A nanobody against the acetyltransferase YjaB

The target is the peptidyl-lysine N-acetyltransferase YjaB of Escherichia coli.

Target sequence: MVISIRRSRHEEGEELVAIWCRSVDATHDFLSAEYRTELEDLVRSFLPEAPLWVAVNERDQPVGFMLLSGQHMDALFIDPDVRGCGVGRVLVEHALSMAPELTTNVNEQNEQAVGFYKKVGFKVTGRSEVDDLGKPYPLLNLAYVGA

Starting nanobody, numbered sequentially rather than by an antibody scheme: QWQLVESGGGLVQAGGSLRLSCTASGFTFRSRLTGWYRQTAGNEREWVAFITPGGRTKYADSVKGRFTISRDNAKNTVYLQMNSLKPEDTAVYYCATTWILSPDTRLYWGQGTPVTVSS

The predicted pose of the binder on its target:
């Protein structure tokens, strides 16, 4: 699969929400059903307007996306159907080209994502017992140090 | 560069009111999830209220009916109107903002404004 990176388009909002839903359902099974529904409602309210970087296939179809704010990657989501195809690495490399002191966060319970970030060159720099919304889902703080 | 600046904290008697303000520079609140948190010494920050980009609001049970969050996009400012204050509301109040995309999304914090409610 050849992956290109571009900005999201407003008309892609529903497609990007669908990627978010599939990704979260594949990687965040530790969330309560109530919280999962609450998050989806919040994400639907603003994802179409968010200034995302999108990974696209040869047919210009989104397969993943990330949000970068300064030196911090706020989010990284990959369609589970294309996991293992290097999409996450390409998005991280794109972020690093703009933000060489890259940081991010990950749920401690999302073991697959924790393993991915460590493999591509991130180190754990901190931990919070609850997430930033106050829910009992610990967060790891990560900083890029090099692969 | 961006900044969040809180104001409006202070000393107030129980039953009184305060209005906290959070003004942003270097970005706009219009497209972000923005909220208020509070913290007492030795404890983790406690969520108080959120306002979404679309204007929907949510509140912690402990403040429902007493606190109101609002946003003025022209002033790039988010407010917390705190009525019927109790000594238990004594805390440092923080403004926080983010694009909420998952449970692992980070909030961006202001410096905090102290509120003391005396009996």
């Amino acid at each position: 699969m050849v992956i290109s990176i571009r900005r999201s388009r407003h008309e892609e909002g529903e497609e990007l929400v669908a990627i978010w839903c599939r990704s979260v359902d594949a990687t965040h099974d530790f969330l309560s059903a109530e919280y999962r529904t609450e998050l989806e409602d919040l994400v639907r309210s603003f994802l179409p307007e968010a200034p995302l970087w999108v990974a696209v296939n040869e047919r210009d179809q989104p397969v993943g996306f990330m949000l970068l704010s300064g030196q911090h990657m706020d989010a990284l989501f990959i369609d589970p159907d294309v996991r293992g195809c290097g999409v996450g690495r390409v998005l991280v490399e794109h972020a690093l080209s703009m933000a060489p002191e890259l940081t991010t966060n990950v749920n401690e319970q999302n073991e697959q994502a924790v393993g991915f970030y460590k493999k591509v060159g991130f180190k754990v720099t901190g931990r919070s017992e609850v997430d930033d919304l106050g829910k009992p889902y610990p967060l790891l703080n990560l900083a890029y140090v090099g692969a | 560069q961006w900044q969040l600046v809180e104001s409006g904290g202070g000393l107030v008697q129980a039953g009184g009111s305060l209005r906290l303000s959070c003004t942003a520079s270097g970005f706009t609140f219009r497209s972000r999830l923005t909220g208020w948190y509070r913290q007492t010494a030795g404890n983790e920050r406690e969520w108080v209220a959120f306002i979404t980009p679309g204007g929907r609001t949510k509140y912690a049970d402990s403040v429902k009916g007493r606190f109101t969050i609002s946003r003025d996009n022209a002033k790039n400012t988010v407010y917390l109107q705190m009525n019927s204050l109790k000594p238990e509301d004594t805390a440092v109040y923080y403004c926080a903002t983010t694009w909420i995309l998952s449970p692992d999304t980070r909030l961006y914090w202001g410096q905090g404004t102290p509120v003391t409610v005396s009996s």

All structures and binding outcomes described here are computed predictions, and none has been measured.

Trial 1 makes P103I/R106L in the binder's CDR3 loop and ranks far worse than the starting design, which remains the template. In the template, P103 rests against target H28, L31, Y35, L39 and N107, while R106 hydrogen-bonds to target H72. Isoleucine gives up proline's backbone constraint, and a leucine side chain cannot make that bond. Either loss could matter, but the variant cannot be placed reliably on the target, so its contacts are unknown.

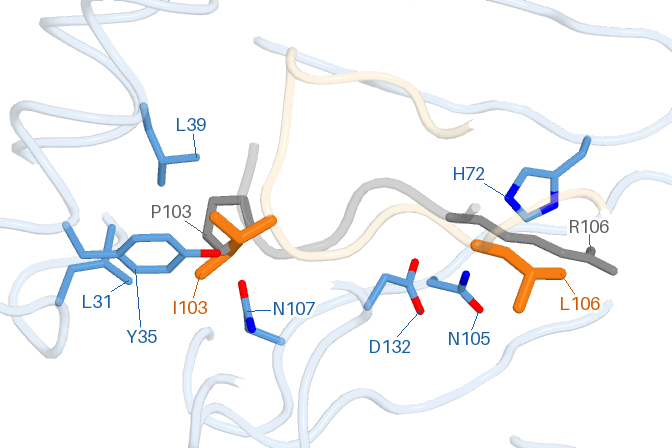
P103I/R106L near target L31, Y35 and H72, with old side chains gray, new ones orange and target residues blue. Dashes in these pictures mark polar contacts in a single prediction; some don't hold up in repeat predictions, and the text doesn't count them.

Trial 2, R106S/L107K, underperforms the template in silico by a wide margin. Serine is probably too short to reach target H72 as arginine does, and lysine puts a charge where binder L107 lies against target D132 and bonds to it through the backbone. Again no dependable binding mode emerges. Both trials so far remove R106, which suggests that it matters without isolating it.

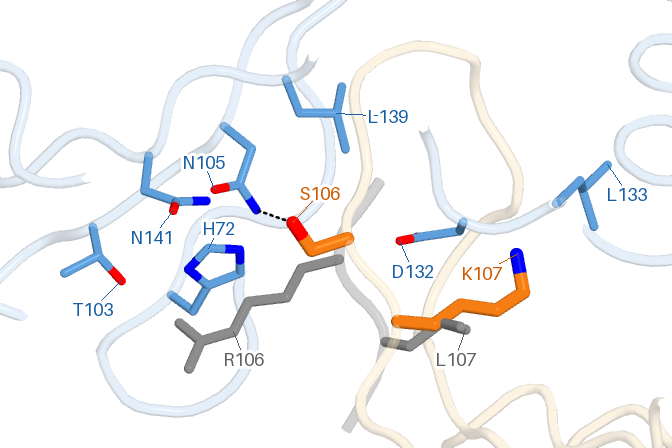
R106S/L107K with target H72, D132 and L133.

Trial 3, F29L/W99R, probably ranks worse and is not kept. Binder position 29, in CDR1, makes no lasting contact in either form. W99 covers a nonpolar patch of target F46, A50, P51 and L67. Of these, arginine retains only L67, and it hydrogen-bonds to target S69 and the L68 backbone. The nanobody shifts, and its L101 loses a backbone bond to target W20. The new polar bonds seem a poor exchange for a broad aromatic face.

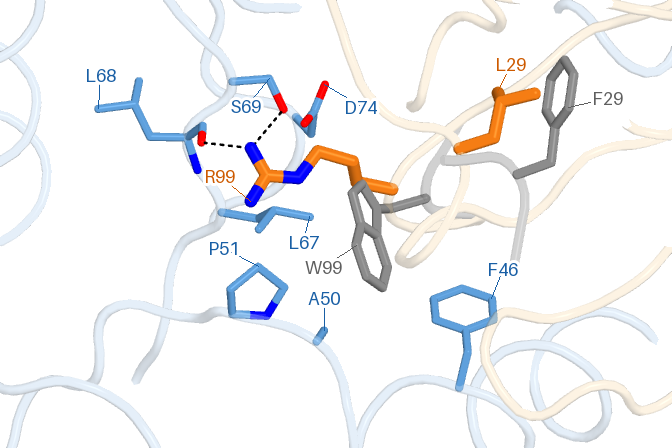
F29L/W99R with target F46, P51, L67 and S69.

With L101F/L107Y, trial 4 ranks better and becomes the template. Binder F101 keeps the backbone bond to target W20 and the contacts with F46, A75 and F77, while trading L67 for packing against W20, L47 and F65. The larger ring plausibly fills this aromatic pocket more fully. Binder Y107 preserves the backbone bond to target D132 and also reaches L133. Both mutations add packing, so neither can take sole credit.

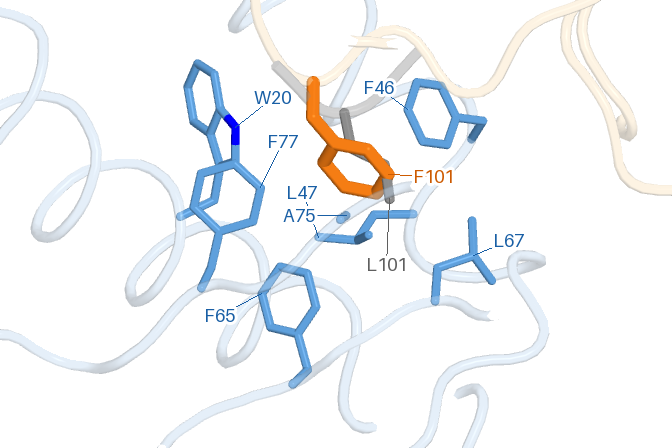
L101F among target W20, F46, L47, F65 and F77.

Trial 5 adds I100K/S102A and outperforms the template in silico, so both mutations are carried forward. Binder I100 touches target L39 and L42, whereas lysine stays against L39 and hydrogen-bonds to target Y35. Binder position 102 only grazes the target as either serine or alanine. Elsewhere the binder's framework engages, with a salt bridge from E44 to target K135 and a backbone bond from R45 to target L133. The gain may therefore arise partly away from the mutated sites.

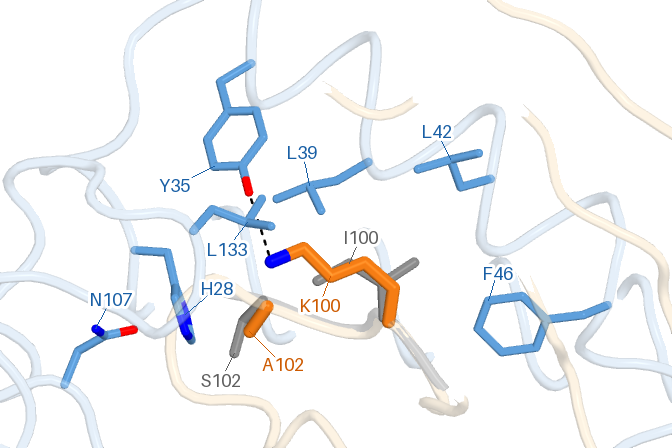
I100K/S102A with target H28, Y35, L39 and L42.

Trial 6, T52I/K100P, ranks about level, and the template stands. In CDR2, T52 touches target F46 and hydrogen-bonds to E49; isoleucine has no hydroxyl and lies against target S45 instead. Proline at binder position 100 exchanges the bond to target Y35 for nonpolar contact with L42 and F46. The framework salt bridge also disappears, so new packing may be offsetting lost polar contacts.

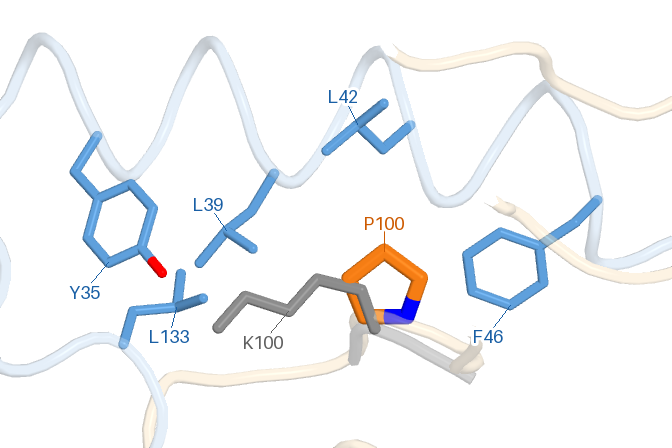
K100P with target Y35, L39, L42 and F46.

In trial 7, S31I/K100P leaves the ranking essentially unchanged and is not adopted. Binder S31 has no stable partner, and isoleucine only brushes target F46, E49 and P51. Binder P100 again settles against target L42 and F46 at the cost of the Y35 bond. Extra hydrophobic bulk on the rim of the interface appears to offer little in this pairing.

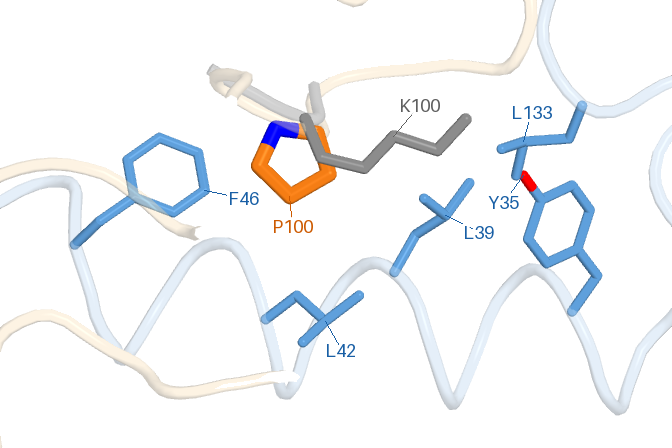
K100P beside target L42 and F46, with Y35 also drawn.

Trial 8, F101L/Y107A, ranks worse. In the present template, F101 is surrounded by target W20, V43, F46, L47, F65, L67, A75 and F77. Leucine keeps the backbone bond but no longer packs against W20, L47, F65 or L67. Binder A107, despite its small size, retains the backbone bond to target D132 and contact with L133. An underfilled pocket is thus the likelier cause, consistent with trial 4, though the missing tyrosine ring may contribute.

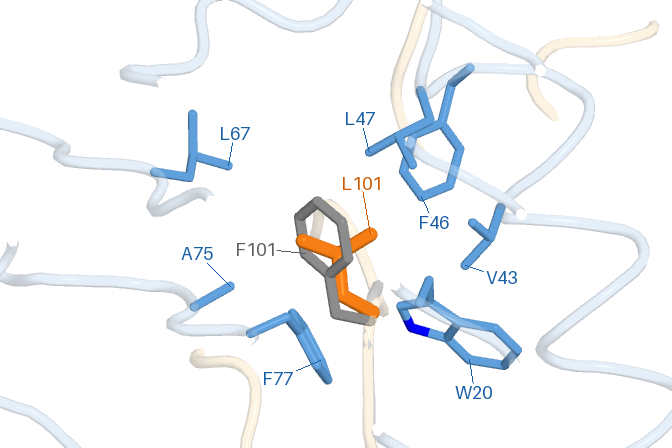
F101L among target W20, V43, L47, L67 and F77.

The pair L33Q/K58E, in trial 9, underperforms in silico. Binder K58 forms a salt bridge with target D41 and leans on L42, while glutamate finds no steady partner, as might be expected of an acid placed near another acid. Binder L33 contacts target F46, but the more polar glutamine merely skims that helix. Charge repulsion and poorer packing are both reasonable explanations, and the trial does not separate them.

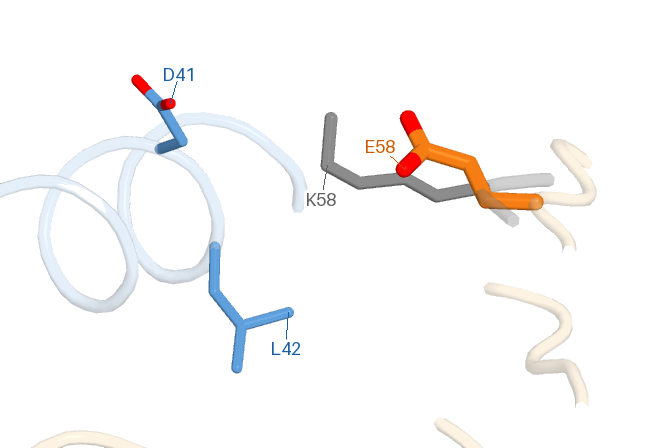
K58E with target D41 and L42.

Trial 10 makes T52K/A102S and ranks on a par with the template, which is retained. Binder K52 gives up threonine's hydrogen bond to target E49 and touches L42, forming no salt bridge with E49 despite the opposite charge. The restored S102 remains at the fringe of target H28, L39 and N107. Neither T52 nor A102 appears indispensable.

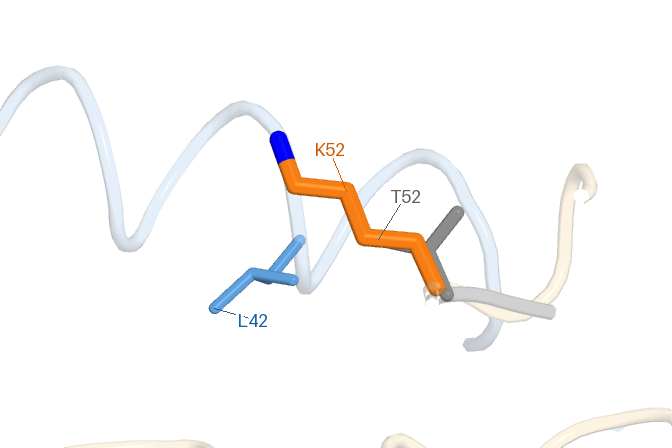
T52K beside target L42, with the old binder laid onto the new pose.

Trial 11, K100I/Y107L, makes no appreciable difference to the ranking and is set aside. Both mutations restore starting residues. Binder I100 loses the bond to target Y35 but contacts L39 and L42, and binder L107 meets target D132 and L133 much as tyrosine does. This tolerance of leucine points again, indirectly, to F101 as the more important mutation of trial 4.

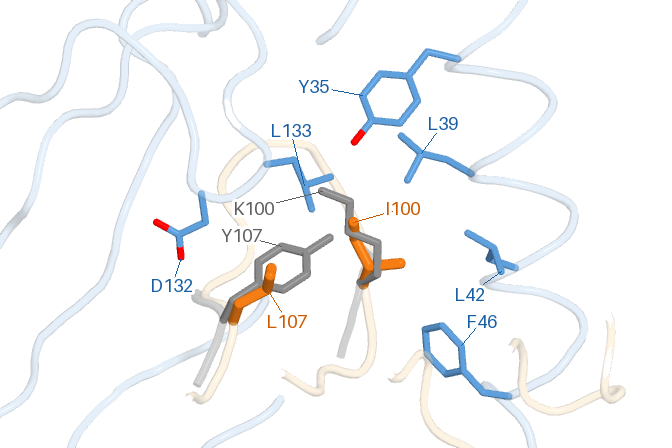
K100I/Y107L with target Y35, L39, L42, D132 and L133.

For F50Q/K100Y, trial 12, the ranking is about the same and the template holds. Binder Y100 keeps a hydrogen bond to target Y35 and spreads across Y35, L39, L42 and L133. In CDR2, however, replacing F50 removes packing against target L42 and S45, leaving only a glancing contact with E38. A gain and a loss may cancel, or both may be small.

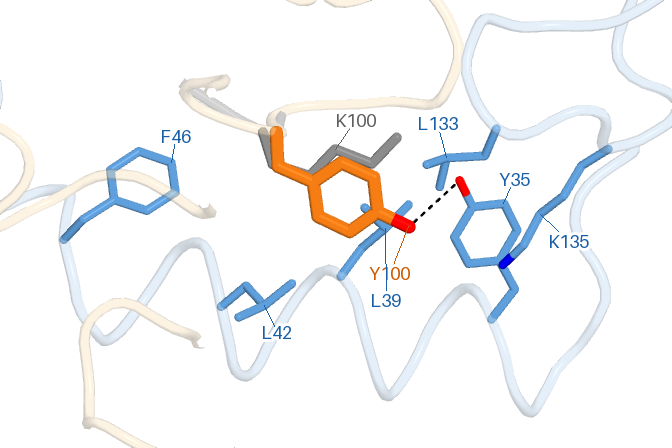
K100Y with target Y35, L39, L42 and L133.

Trial 13, R32Y/D104Y, roughly ties with the template and is not carried forward. Binder R32 hydrogen-bonds to target S69, which tyrosine scarcely reaches. Binder Y104 still lies along target N105, V106 and N107 and keeps its backbone bond to N105, but lacks aspartate's bonds to N107. Much of this contact seems able to survive a change of side chain.

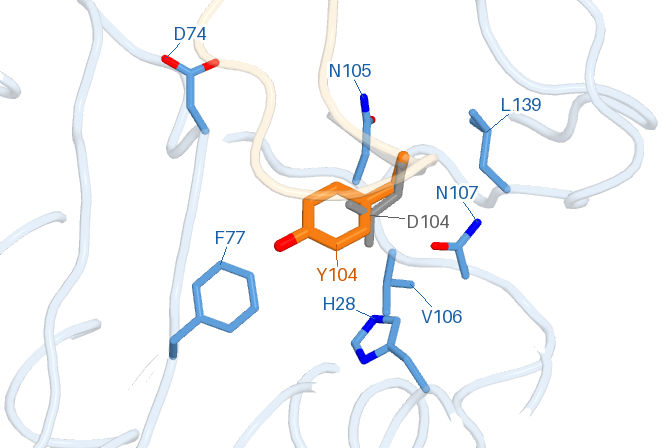
D104Y along target N105, V106 and N107.

Trial 14 combines R30S/K100P, ranks better and supplies the new template. Neither arginine nor serine at binder position 30 makes a persistent contact. P100 rests on target F46 in place of lysine's contacts with Y35 and L39, and binder D104 loses a bond to the target N107 backbone. These contacts do not explain the gain. The framework salt bridge survives here, unlike in trials 6 and 7, but the level results of those trials caution against crediting proline alone.

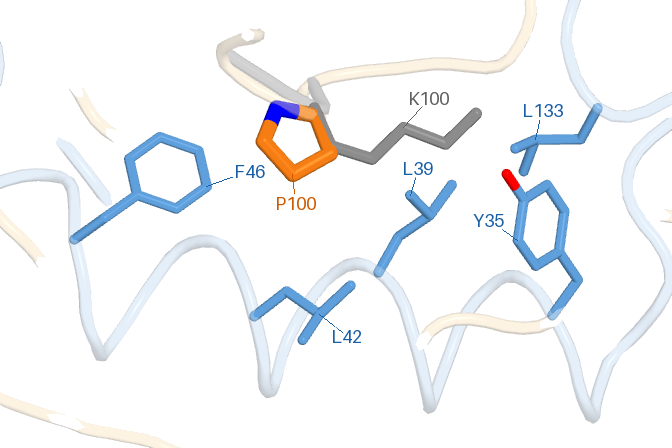
K100P with target Y35, L39 and F46.

Trial 15, D104H/Y107R, underperforms the new template in silico. Binder H104 stays against target N105 and V106, with a backbone bond to N105 and a side-chain bond to N107. Binder R107 keeps the backbone bond to target D132 but stops packing against it and gains no salt bridge. Binder F101 also loses its packing against target W20. The shift toward positive charge may unsettle the loop, although neither mutation is tested alone.

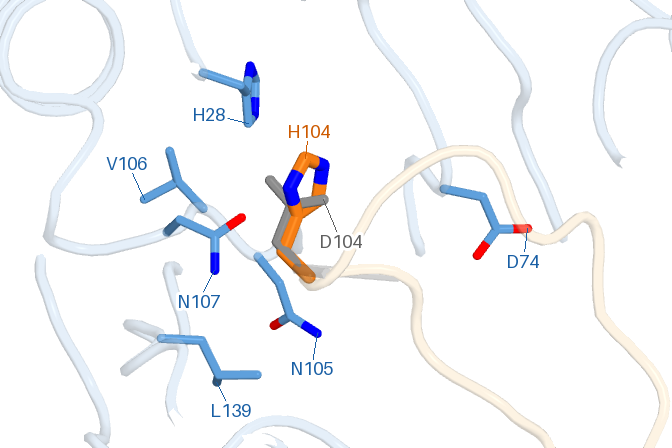
D104H along target N105, V106 and N107.

With P53Y/D104M, trial 16 ranks far worse. Binder position 53 hardly meets target E49 before or after. M104 contacts target F77, N105 and V106 and makes backbone bonds to N105 and N107. Binder K58 loses packing with target D41, and F101 with target V43, but these modest changes do not account for so large a drop. Removing the CDR2 proline might carry a cost in loop shape.

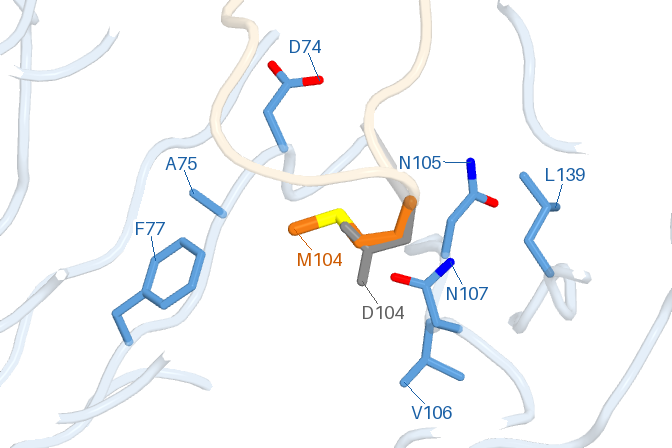
D104M with target F77, N105, V106 and N107.

The best design overall is the template from trial 14. It carries R30S/I100P/L101F/S102A/L107Y, ranks far better than the starting nanobody and has a confidently predicted interface.

Final sequence: QWQLVESGGGLVQAGGSLRLSCTASGFTFSSRLTGWYRQTAGNEREWVAFITPGGRTKYADSVKGRFTISRDNAKNTVYLQMNSLKPEDTAVYYCATTWPFAPDTRYYWGQGTPVTVSS

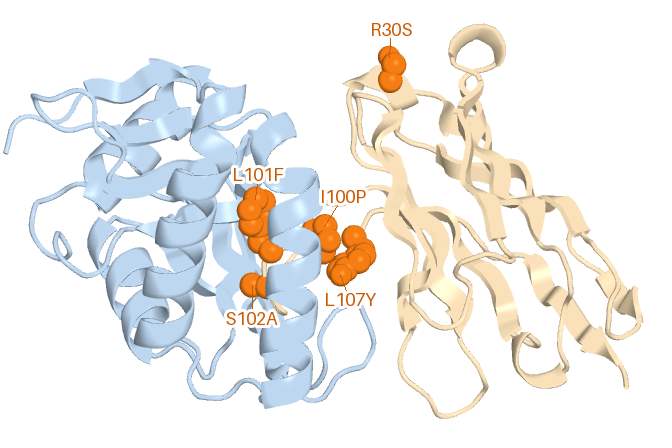
The final complex, with the target pale blue, the binder pale orange and side chains that differ from the start as orange spheres.

Against YjaB, the predictions favor an aromatic core in CDR3, with W99 on the patch formed by target F46, A50, P51 and L67, and F101 in the pocket lined by target W20, F65 and F77. They also favor keeping binder P103 near target L31 and R106 on target H72, although those residues are changed only in paired mutations. Binder positions 104 and 107 hold target N107 and D132 through backbone bonds; aspartate or tyrosine serves at the first, and tyrosine or leucine at the second. Position 100 accepts proline, lysine, isoleucine or tyrosine, and position 102 either alanine or serine.

Around that core, the preferred design has nonpolar L33 and F50 against the target helix bearing L42 and F46, a positive K58 facing target D41, and framework E44 paired with target K135. The predictions argue against shrinking F101, reversing the charge at 58 while making 33 polar, and probably against putting arginine at 99. They also disfavor D104H/Y107R and, most strongly, the pairs that remove R106 or replace P53 and D104 together.